# Learning What a Phosphopantetheinyl Transferase Domain Wants from a Minibinder

The target is a 4'-phosphopantetheinyl transferase domain-containing protein from the FCB group.

Target sequence: MFSCGGGNMKTGTDTVEVSRFIRSVTRNHGRLRDRLFTPEELVCNPGDRDLAVMFSAKESVAKALGTGFGPFLSWHDIQIFINGSRLKAQLSGPALALAGNCEIHISAAWGENTSFTFALLTERE

Starting binder sequence, the first template: RRDIYEAFEELLRQLGLSDADIEAILDELAEEFAGEADPLDPRVVARMARRFVRLVRRILRRR

Predicted structure:
């Protein structure tokens, strides 16, 4: 069972070069894009910068959970939605179990071709 | 374009910190990193994030 109690706060950060990321997710008829994102995440047809921010946020959350992506955590277990400037994570399956009683806080910054995201997990009462 | 300090401020508001504590943390970060040409350089950002976490933990301990 995963707990935030040891440090009272767990963190993850990530930086993505937007143009390089977009080239990767557009190859092979969008195969990588579909592996990274759920249909629900793609329903509003996010632009290039938003896709990079969403990808980076998934990385930041996975780092804060302590595992990264692999056998115990898949990309679809962490969904990221953008409403205006605000990011929201929806966790399911193993990601939800790993988060336990933690609250998830995410924010992003970006420039011309770089995105940055920061995830914080704090204990809920 | 979205400023890195806006991203930090949003996190601090989500954590429920007072306006005074938010201002103090952001001022300290801005002073320490004032000389950086590219605040989104991955190495600079990593240092800022570590400092940010340390400052936040200090404040949360007092509360």
């Amino acid at each position: 069972m995963f707990s935030c109690g040891g440090g009272n706060m767990k963190t993850g950060t990530d930086t993505v070069e937007v143009s390089r990321f977009i080239r990767s997710v557009t190859r092979n008829h969008g195969r990588l894009r579909d592996r990274l994102f759920t249909p629900e995440e793609l329903v509003c047809n996010p632009g290039d910068r938003d896709l990079a921010v969403m990808f980076s946020a998934k990385e930041s959350v996975a780092k804060a959970l302590g595992t990264g992506f692999g056998p115990f955590l898949s990309w679809h277990d962490i969904q990221i939605f953008i409403n205006g400037s605000r990011l929201k994570a929806q966790l399911s399956g193993p990601a939800l179990a790993l988060a336990g009683n933690c609250e998830i806080h995410i924010s992003a910054a970006w420039g011309e071709n770089t995105s940055f995201t920061f995830a914080l997990l704090t204990e809920r009462e | 374009r979205r400023d890195i300090y806006e991203a930090f401020e949003e996190l601090l508001r989500q954590l429920g910190l007072s306006d005074a504590d938010i201002e103090a943390i952001l001022d300290e970060l801005a002073e320490e990193f004032a000389g950086e040409a590219d605040p989104l350089d991955p190495r600079v950002v990593a240092r800022m994030a570590r400092r940010f976490v340390r400052l936040v933990r200090r404040i949360l301990r007092r509360r």

Every structure and every binding outcome below was calculated by a model; none was measured at the bench.

## 1. R1M/F8S/L11V

Three substitutions were made near the binder's N-terminus. Arg1, in the leading loop, only grazed the target's Trp110 and Gly111. On helix 1, Phe8 lay against the target's Phe118, and Leu11 covered His105, Ile106, Ser107, Phe118 and Leu120.

For variant R1M/F8S/L11V, predicted target affinity was much lower than the template's, so the template stayed as it was. Met1 rested on Gly111, but Ser8 had no lasting contact and Val11 kept only Phe118 and Leu120. A small polar serine probably could not replace an aromatic ring beside Phe118, though the trial does not separate the three changes.

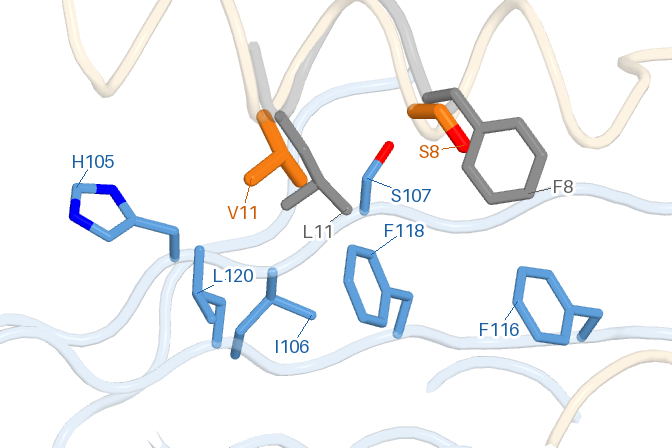
Close-up of L11V and F8S, with old side chains in gray, new ones in orange and the target's His105, Ile106, Ser107, Phe116, Phe118 and Leu120 in blue. Dashes in these pictures mark polar contacts in a single prediction; the discussion ignores those that don't recur across predictions.

## 2. E10D/L17Y/E32D/R57Q

Glu10, on helix 1, formed a salt bridge with the target's Arg86 and leaned on Ser107. Arg57, on helix 3, lay over the target's Met9, and its side chain hydrogen-bonded to that residue's backbone. Leu17, in a loop, and Glu32, on helix 2, had no lasting target contact.

E10D/L17Y/E32D/R57Q was flagged as probably looser than the template, which was kept. Asp10 hydrogen-bonded to Ser107 but lost Arg86. Gln57 switched to the backbone of Gly7, while Tyr17 and Asp32 still touched nothing steadily. Aspartate keeps the negative charge on a shorter side chain, which may explain the missing salt bridge.

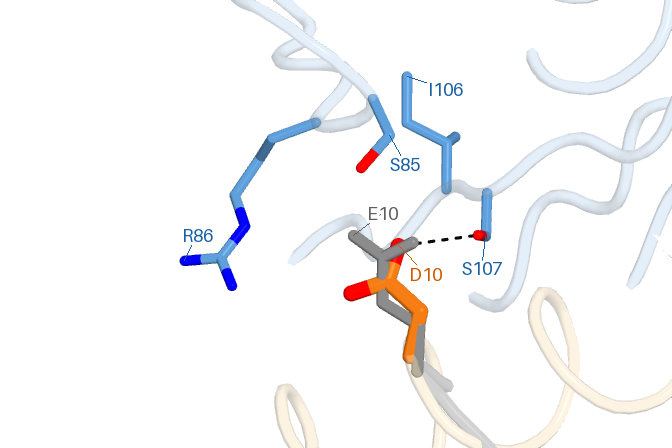
Close-up of E10D with the target's Ser85, Arg86, Ile106 and Ser107.

## 3. R2Q/F8Y/R57K

Arg2, in the N-terminal loop, touched the target's Ala109 and Trp110. Its side chain hydrogen-bonded to the backbone of Ser85, and its own backbone paired with that of Trp110. Phe8 sat on Phe118, and Arg57 held Met9 as before.

With R2Q/F8Y/R57K, the binder likely ranked below the template, which was retained. Gln2 kept the backbone pairing and Trp110, but its side chain now bonded to the backbone of Ala108 instead of Ser85. Tyr8 stayed on Phe118, whereas Lys57 made only slight contact with Met9. The weakened holds at positions 2 and 57 may both have contributed; the trial cannot apportion blame.

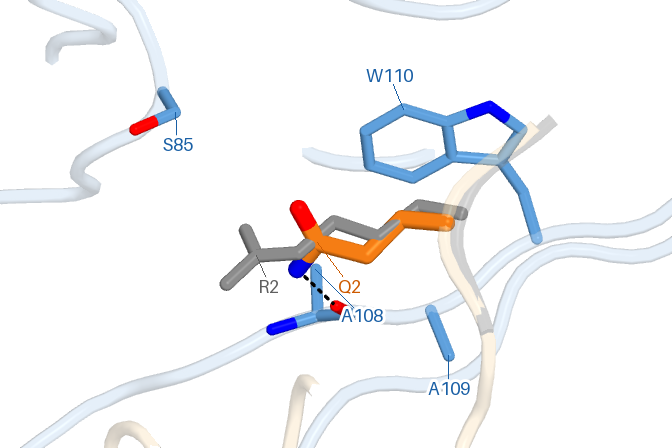
Close-up of R2Q with the target's Ser85, Ala108, Ala109 and Trp110.

## 4. R2L/L15K/L40M/V53I

Arg2 had the contacts just described. Leu15, on helix 1, covered the target's His105 and Leu120. Leu40, in the loop before helix 3, touched Trp110, and Val53, on helix 3, met Met9, Thr11 and Phe118.

Between R2L/L15K/L40M/V53I and the template, predicted binding gave a large advantage to the template, which remained in place. Leu2 kept the backbone pairing but lost Ser85 and Ala109. Lys15 gained a salt bridge with the target's Glu103, yet gave up Leu120. Met40 added Ala109, and Ile53 matched the old valine's contacts. Exchanging a greasy side chain for a charged one at position 15 may have cost more than the new salt bridge returned.

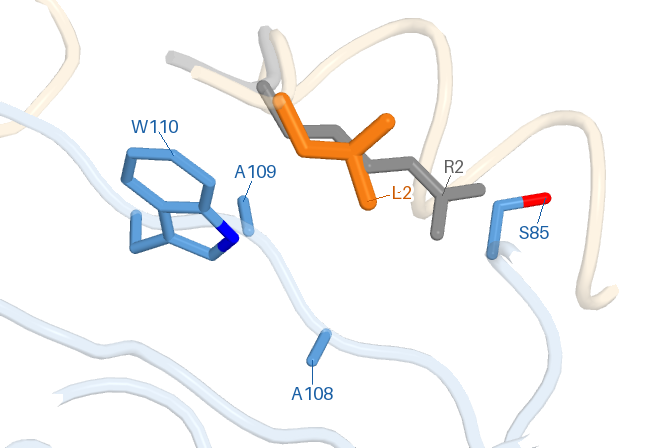
Close-up of R2L with the target's Ser85, Ala108, Ala109 and Trp110.

## 5. E10Q/Q14E/F52M

Glu10 still paired with Arg86 in the template. Gln14, also on helix 1, lay on His105, and its side chain hydrogen-bonded to both His105 and the backbone of Ile106. Phe52, on helix 3, rested on Phe118.

For variant E10Q/Q14E/F52M, predicted target affinity was lower than the template's, and the template was unchanged. Gln10 made only glancing contacts around Arg86. Glu14 kept its bond to His105 but lost the one to Ile106, and Met52 still reached Phe118. Neutral glutamine cannot form a salt bridge with Arg86, a plausible part of the loss.

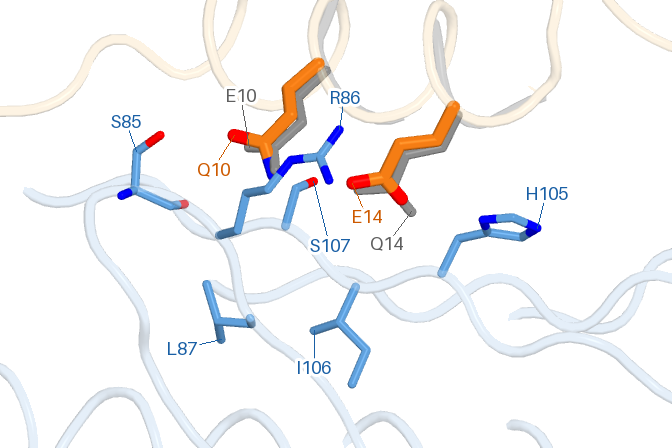
Close-up of E10Q and Q14E with the target's Ser85, Arg86, Leu87, His105, Ile106 and Ser107.

## 6. L11F/L15I/V56A/R57Q

Leu11 and Leu15 formed the greasy stretch of helix 1 over His105, Phe118 and Leu120. On helix 3, Val56 and Arg57 both covered Met9.

L11F/L15I/V56A/R57Q was flagged as probably much looser than the template, which was kept. Phe11 and Ile15 touched the same target residues as the leucines they replaced. Ala56 nearly lost Met9, and Gln57 kept contact there without the hydrogen bond. Nearby, Gln14 let go of His105. Alanine's small size may explain the thinner cover over Met9, but these contacts do not fully account for so large a drop.

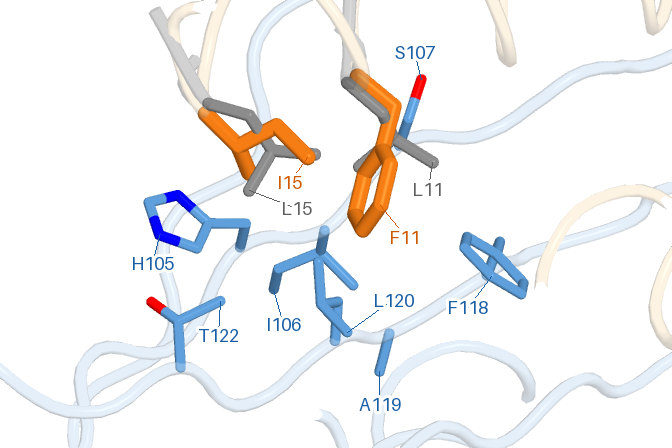
Close-up of L11F and L15I with the target's His105, Ile106, Ser107, Phe118, Ala119, Leu120 and Thr122.

## 7. R2K/L40F/F52P

Arg2 bonded to the backbone of Ser85, Leu40 touched Trp110, and Phe52 lay on Phe118.

With R2K/L40F/F52P, the binder likely ranked far below the template, which was retained. Lys2 kept the backbone pairing with Trp110, and its side chain moved to the backbone of Ala108. Phe40 touched Trp110 and Gly111. Pro52 had no steady contact at all. Proline lacks the aromatic ring that met Phe118 and fits poorly within a helix, so it is a likely contributor, though not an isolated one.

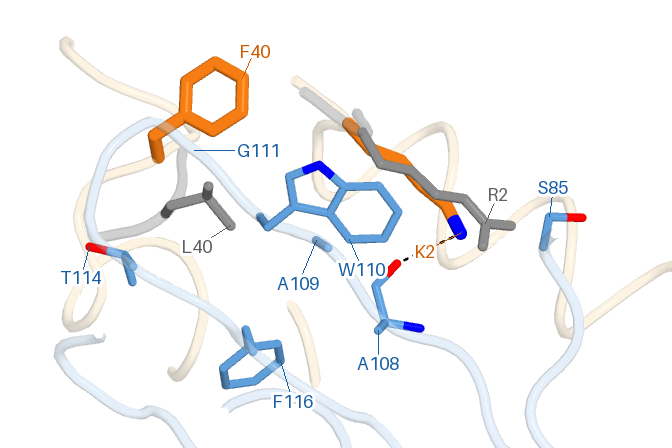
Close-up of R2K and L40F with the target's Ser85, Ala108, Ala109, Trp110, Gly111, Thr114 and Phe116.

## 8. L11N/Q14V/L15H/V56I

Three of these substitutions fell on helix 1, where Leu11 and Leu15 gave greasy cover and Gln14 hydrogen-bonded to His105 and the backbone of Ile106. The fourth replaced Val56, which sat over Met9.

Between L11N/Q14V/L15H/V56I and the template, predicted binding gave a large advantage to the template, which remained in place. Asn11 hydrogen-bonded to Ser107 but otherwise kept only Phe118. Val14 lost both hydrogen bonds, His15 reached Thr122 as well as the old partners, and Ile56 stayed on Met9. Polar asparagine probably suited the greasy surface near Leu120 less well than leucine.

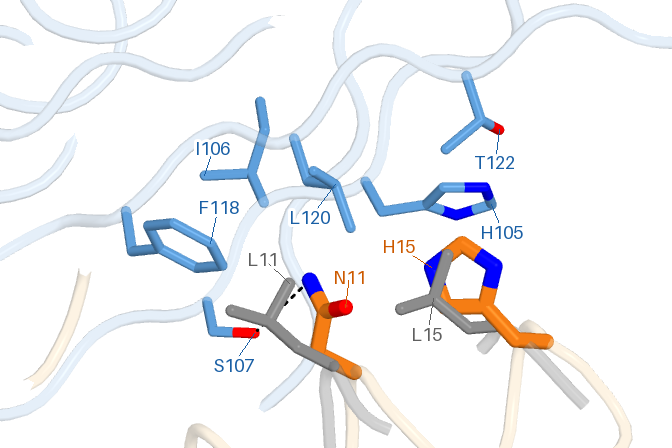
Close-up of L11N and L15H with the target's His105, Ile106, Ser107, Phe118, Leu120 and Thr122.

## 9. D3T/L11V/L40F/L60R

Asp3, in the N-terminal loop, only brushed Ala109, and Leu60, near the end of helix 3, had no lasting contact. Leu11 covered its broad patch from His105 to Leu120, while Leu40 touched Trp110 alone.

For variant D3T/L11V/L40F/L60R, predicted target affinity was higher than the template's, and all four substitutions were carried forward as the new template. Phe40 now spanned Ala109, Trp110, Thr114 and Phe116. Val11 kept His105, Phe118 and Leu120 but released Ile106 and Ser107. Thr3 and Arg60 made only marginal contacts. The larger aromatic side chain at position 40 may have helped by covering more of the target, but it was not tested alone.

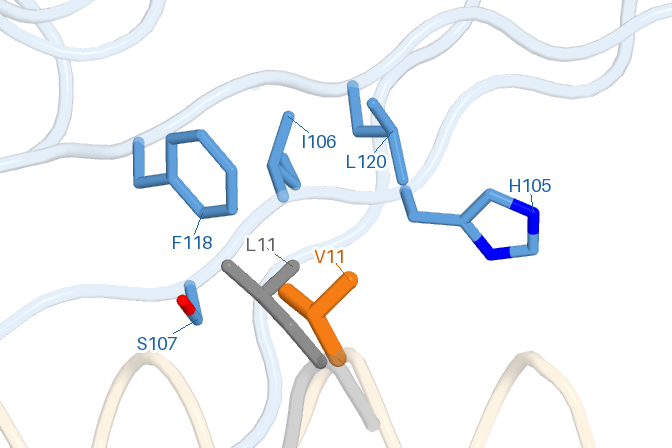
Close-up of L11V with the target's His105, Ile106, Ser107, Phe118 and Leu120.

## 10. R2K/A7I/F8E

In the new template, Arg2 still held the backbone of Ser85 and touched Ala109 and Trp110. Ala7, on helix 1, hydrogen-bonded to Ser107 through its own backbone and fitted against Ser107, Ala108 and Phe116. Phe8 met Phe116 and Phe118.

R2K/A7I/F8E was flagged as probably much looser than the template, which was kept. The model gave no reliable placement for this complex, so its new contacts cannot be read. A negative charge beside two phenylalanines is a likely problem at position 8, though the other two changes may also have mattered.

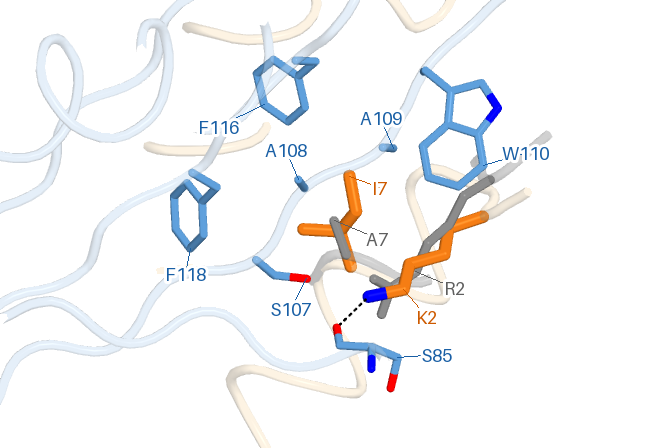
Close-up of A7I and R2K with the target's Ser85, Ser107, Ala108, Ala109, Trp110, Phe116 and Phe118.

## 11. I4A/F8M/F52D

Ile4, at the start of helix 1, touched Phe116. Phe8 covered Phe116 and Phe118, and Phe52 approached Phe118 from helix 3.

With I4A/F8M/F52D, the binder likely ranked far below the template, which was retained. Again the predicted arrangement was too uncertain to interpret contact by contact. All three substitutions altered greasy cover over the two phenylalanines, and the charged Asp52 seems especially ill-suited there.

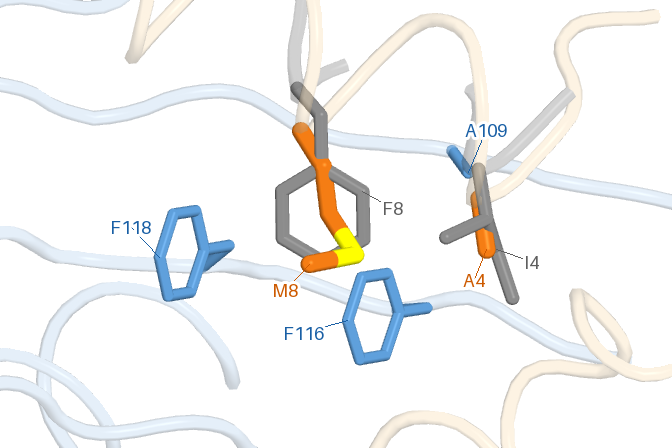
Close-up of F8M and I4A with the target's Ala109, Phe116 and Phe118.

## 12. R1K/I4V/F8L/V11L

Arg1 grazed the loop around Gly111 and Glu112, and Ile4 touched Phe116. Phe8 met Phe116 and Phe118, while Val11 covered His105, Phe118 and Leu120. V11L restored the starting residue.

Between R1K/I4V/F8L/V11L and the template, predicted binding gave the advantage to the template, which remained in place. Lys1 settled on Gly111 and Glu112, and Val4 kept Phe116. Leu8 held only Phe118. Leu11 regained Ile106 and Ser107 but lost Leu120. Without an aromatic ring, Leu8 may have covered the phenylalanine pair less well.

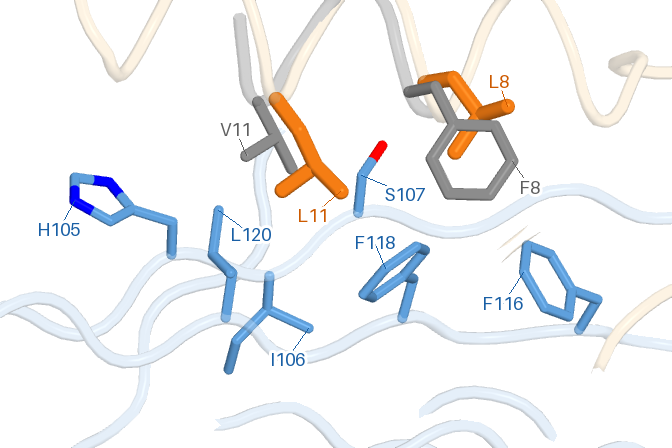
Close-up of V11L and F8L with the target's His105, Ile106, Ser107, Phe116, Phe118 and Leu120.

## 13. R2K/E10V/L15A/R57I

Arg2 held Ser85 and Trp110 as before. In this template, Glu10 leaned on Ser107, Leu15 covered His105 and Leu120, and Arg57 lay over Met9.

For variant R2K/E10V/L15A/R57I, predicted target affinity was much lower than the template's, and the template was unchanged. Lys2 was well engaged with Ala108, Ala109 and Trp110, and Val10 stayed on Ser107. Ala15, however, scarcely met His105 and lost Leu120, while Ile57 had only faint contact with Met9. Alanine is probably too small to fill leucine's place at position 15.

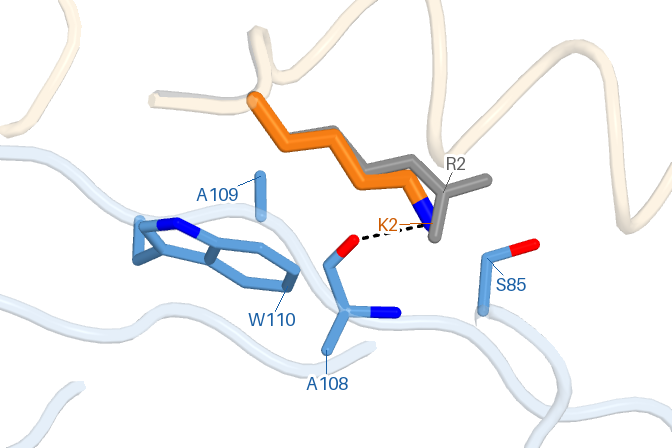
Close-up of R2K with the target's Ser85, Ala108, Ala109 and Trp110.

## 14. L15M/A46P/A49S

Leu15 covered His105 and Leu120. On helix 3, Ala46 just grazed the target's Thr13, and Ala49 sat against Phe118.

L15M/A46P/A49S was flagged as probably looser than the template, which was kept. Met15 and Ser49 preserved their predecessors' contacts, while Pro46 lost its marginal one. Arg2 even gained hydrogen bonds, but Ala7 lost Phe116, Val11 lost His105, and Gln14 lost its hydrogen bond to His105. This mixture of gains and losses does not identify a cause.

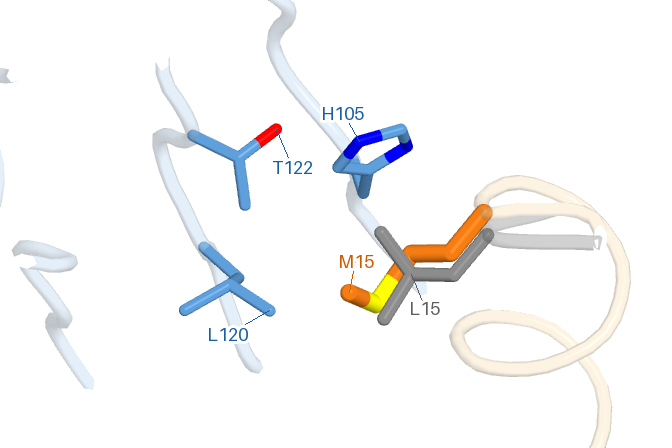
Close-up of L15M with the target's His105, Leu120 and Thr122.

## 15. A7H/E10W/Q14E

All three substitutions fell on helix 1. Ala7 was tucked against Ser107, Ala108 and Phe116, with its backbone bonded to Ser107. Glu10 leaned on Ser107, and Gln14 hydrogen-bonded to His105.

With A7H/E10W/Q14E, the binder likely ranked far below the template, which was retained. No dependable arrangement emerged, so the new side chains' contacts are unknown. Histidine and tryptophan are much bulkier than the residues they replaced, and crowding is a reasonable suspicion.

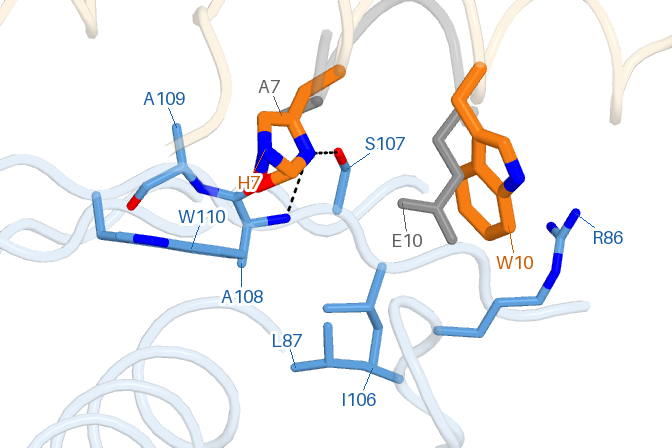
Close-up of A7H and E10W with the target's Arg86, Leu87, Ile106, Ser107, Ala108, Ala109 and Trp110.

## 16. R1Q/I4V/L15I

Arg1 grazed Trp110, Gly111 and Glu112. Ile4 touched Phe116, and Leu15 covered His105 and Leu120.

Between R1Q/I4V/L15I and the template, predicted binding gave the advantage to the variant, and all three substitutions were carried forward. Gln1 settled on Gly111, while Val4 and Ile15 kept their predecessors' partners. Elsewhere, the side chains of Arg2 and Gln14 gained hydrogen bonds to the backbones of Ala108 and Ile106. Those extra polar contacts may have helped, but no single substitution can claim the gain.

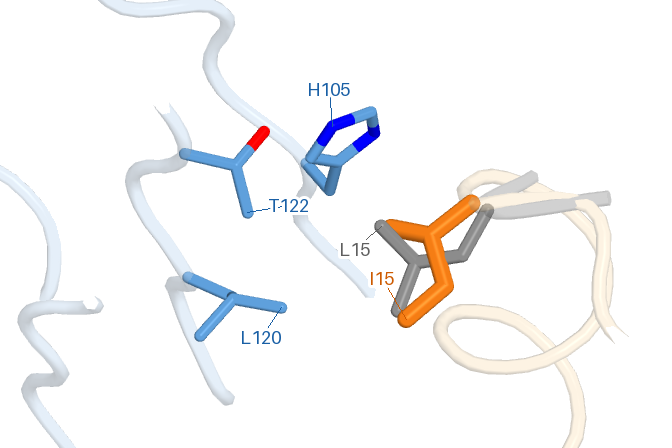
Close-up of L15I with the target's His105, Leu120 and Thr122.

## The final design

The last variant was the overall best, and it was predicted to bind better than the starting design. It combines R1Q, D3T, I4V, L11V, L15I, L40F and L60R.

Final binder sequence: QRTVYEAFEEVLRQIGLSDADIEAILDELAEEFAGEADPFDPRVVARMARRFVRLVRRIRRRR

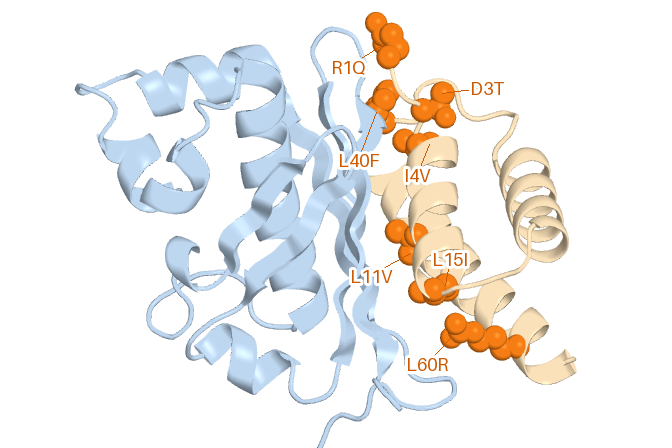
The whole final complex, with the target in pale blue, the binder in pale orange and the side chains that differ from the start shown as orange spheres.

## What this target wants from a binder

The predictions favor a greasy helix 1 laid over the target's His105, Phe116, Phe118 and Leu120. Position 8 appears to want phenylalanine: serine, tyrosine, glutamate, methionine and leucine all appeared in losing combinations. Positions 4, 11 and 15 favor medium-sized greasy side chains. Valine at 4 and 11 and isoleucine at 15 each appeared in both losing and winning sets, so their value depends on context or companions. Polar, charged or very small replacements there are poor bets.

Position 7 favors a small residue, since alanine fits closely and both larger replacements coincided with unreliable complexes. Gln14 is worth keeping for its hydrogen bonds to His105 and the backbone of Ile106. Glu10 also seems worth keeping, although its salt bridge with Arg86 is absent from the final design.

In the loops, Arg2 suits the Ala108 to Trp110 stretch; glutamine, leucine and lysine never appeared in a winning set. Phenylalanine at 40 offers broad aromatic cover around Trp110 and Phe116, though it also appeared in one losing combination. On helix 3, the predictions favor keeping Phe52 against Phe118, and Val56 and Arg57 over Met9. Proline or a negative charge at 52 looks especially risky.

Because every trial combined several substitutions, these are preferences to test singly, not settled rules.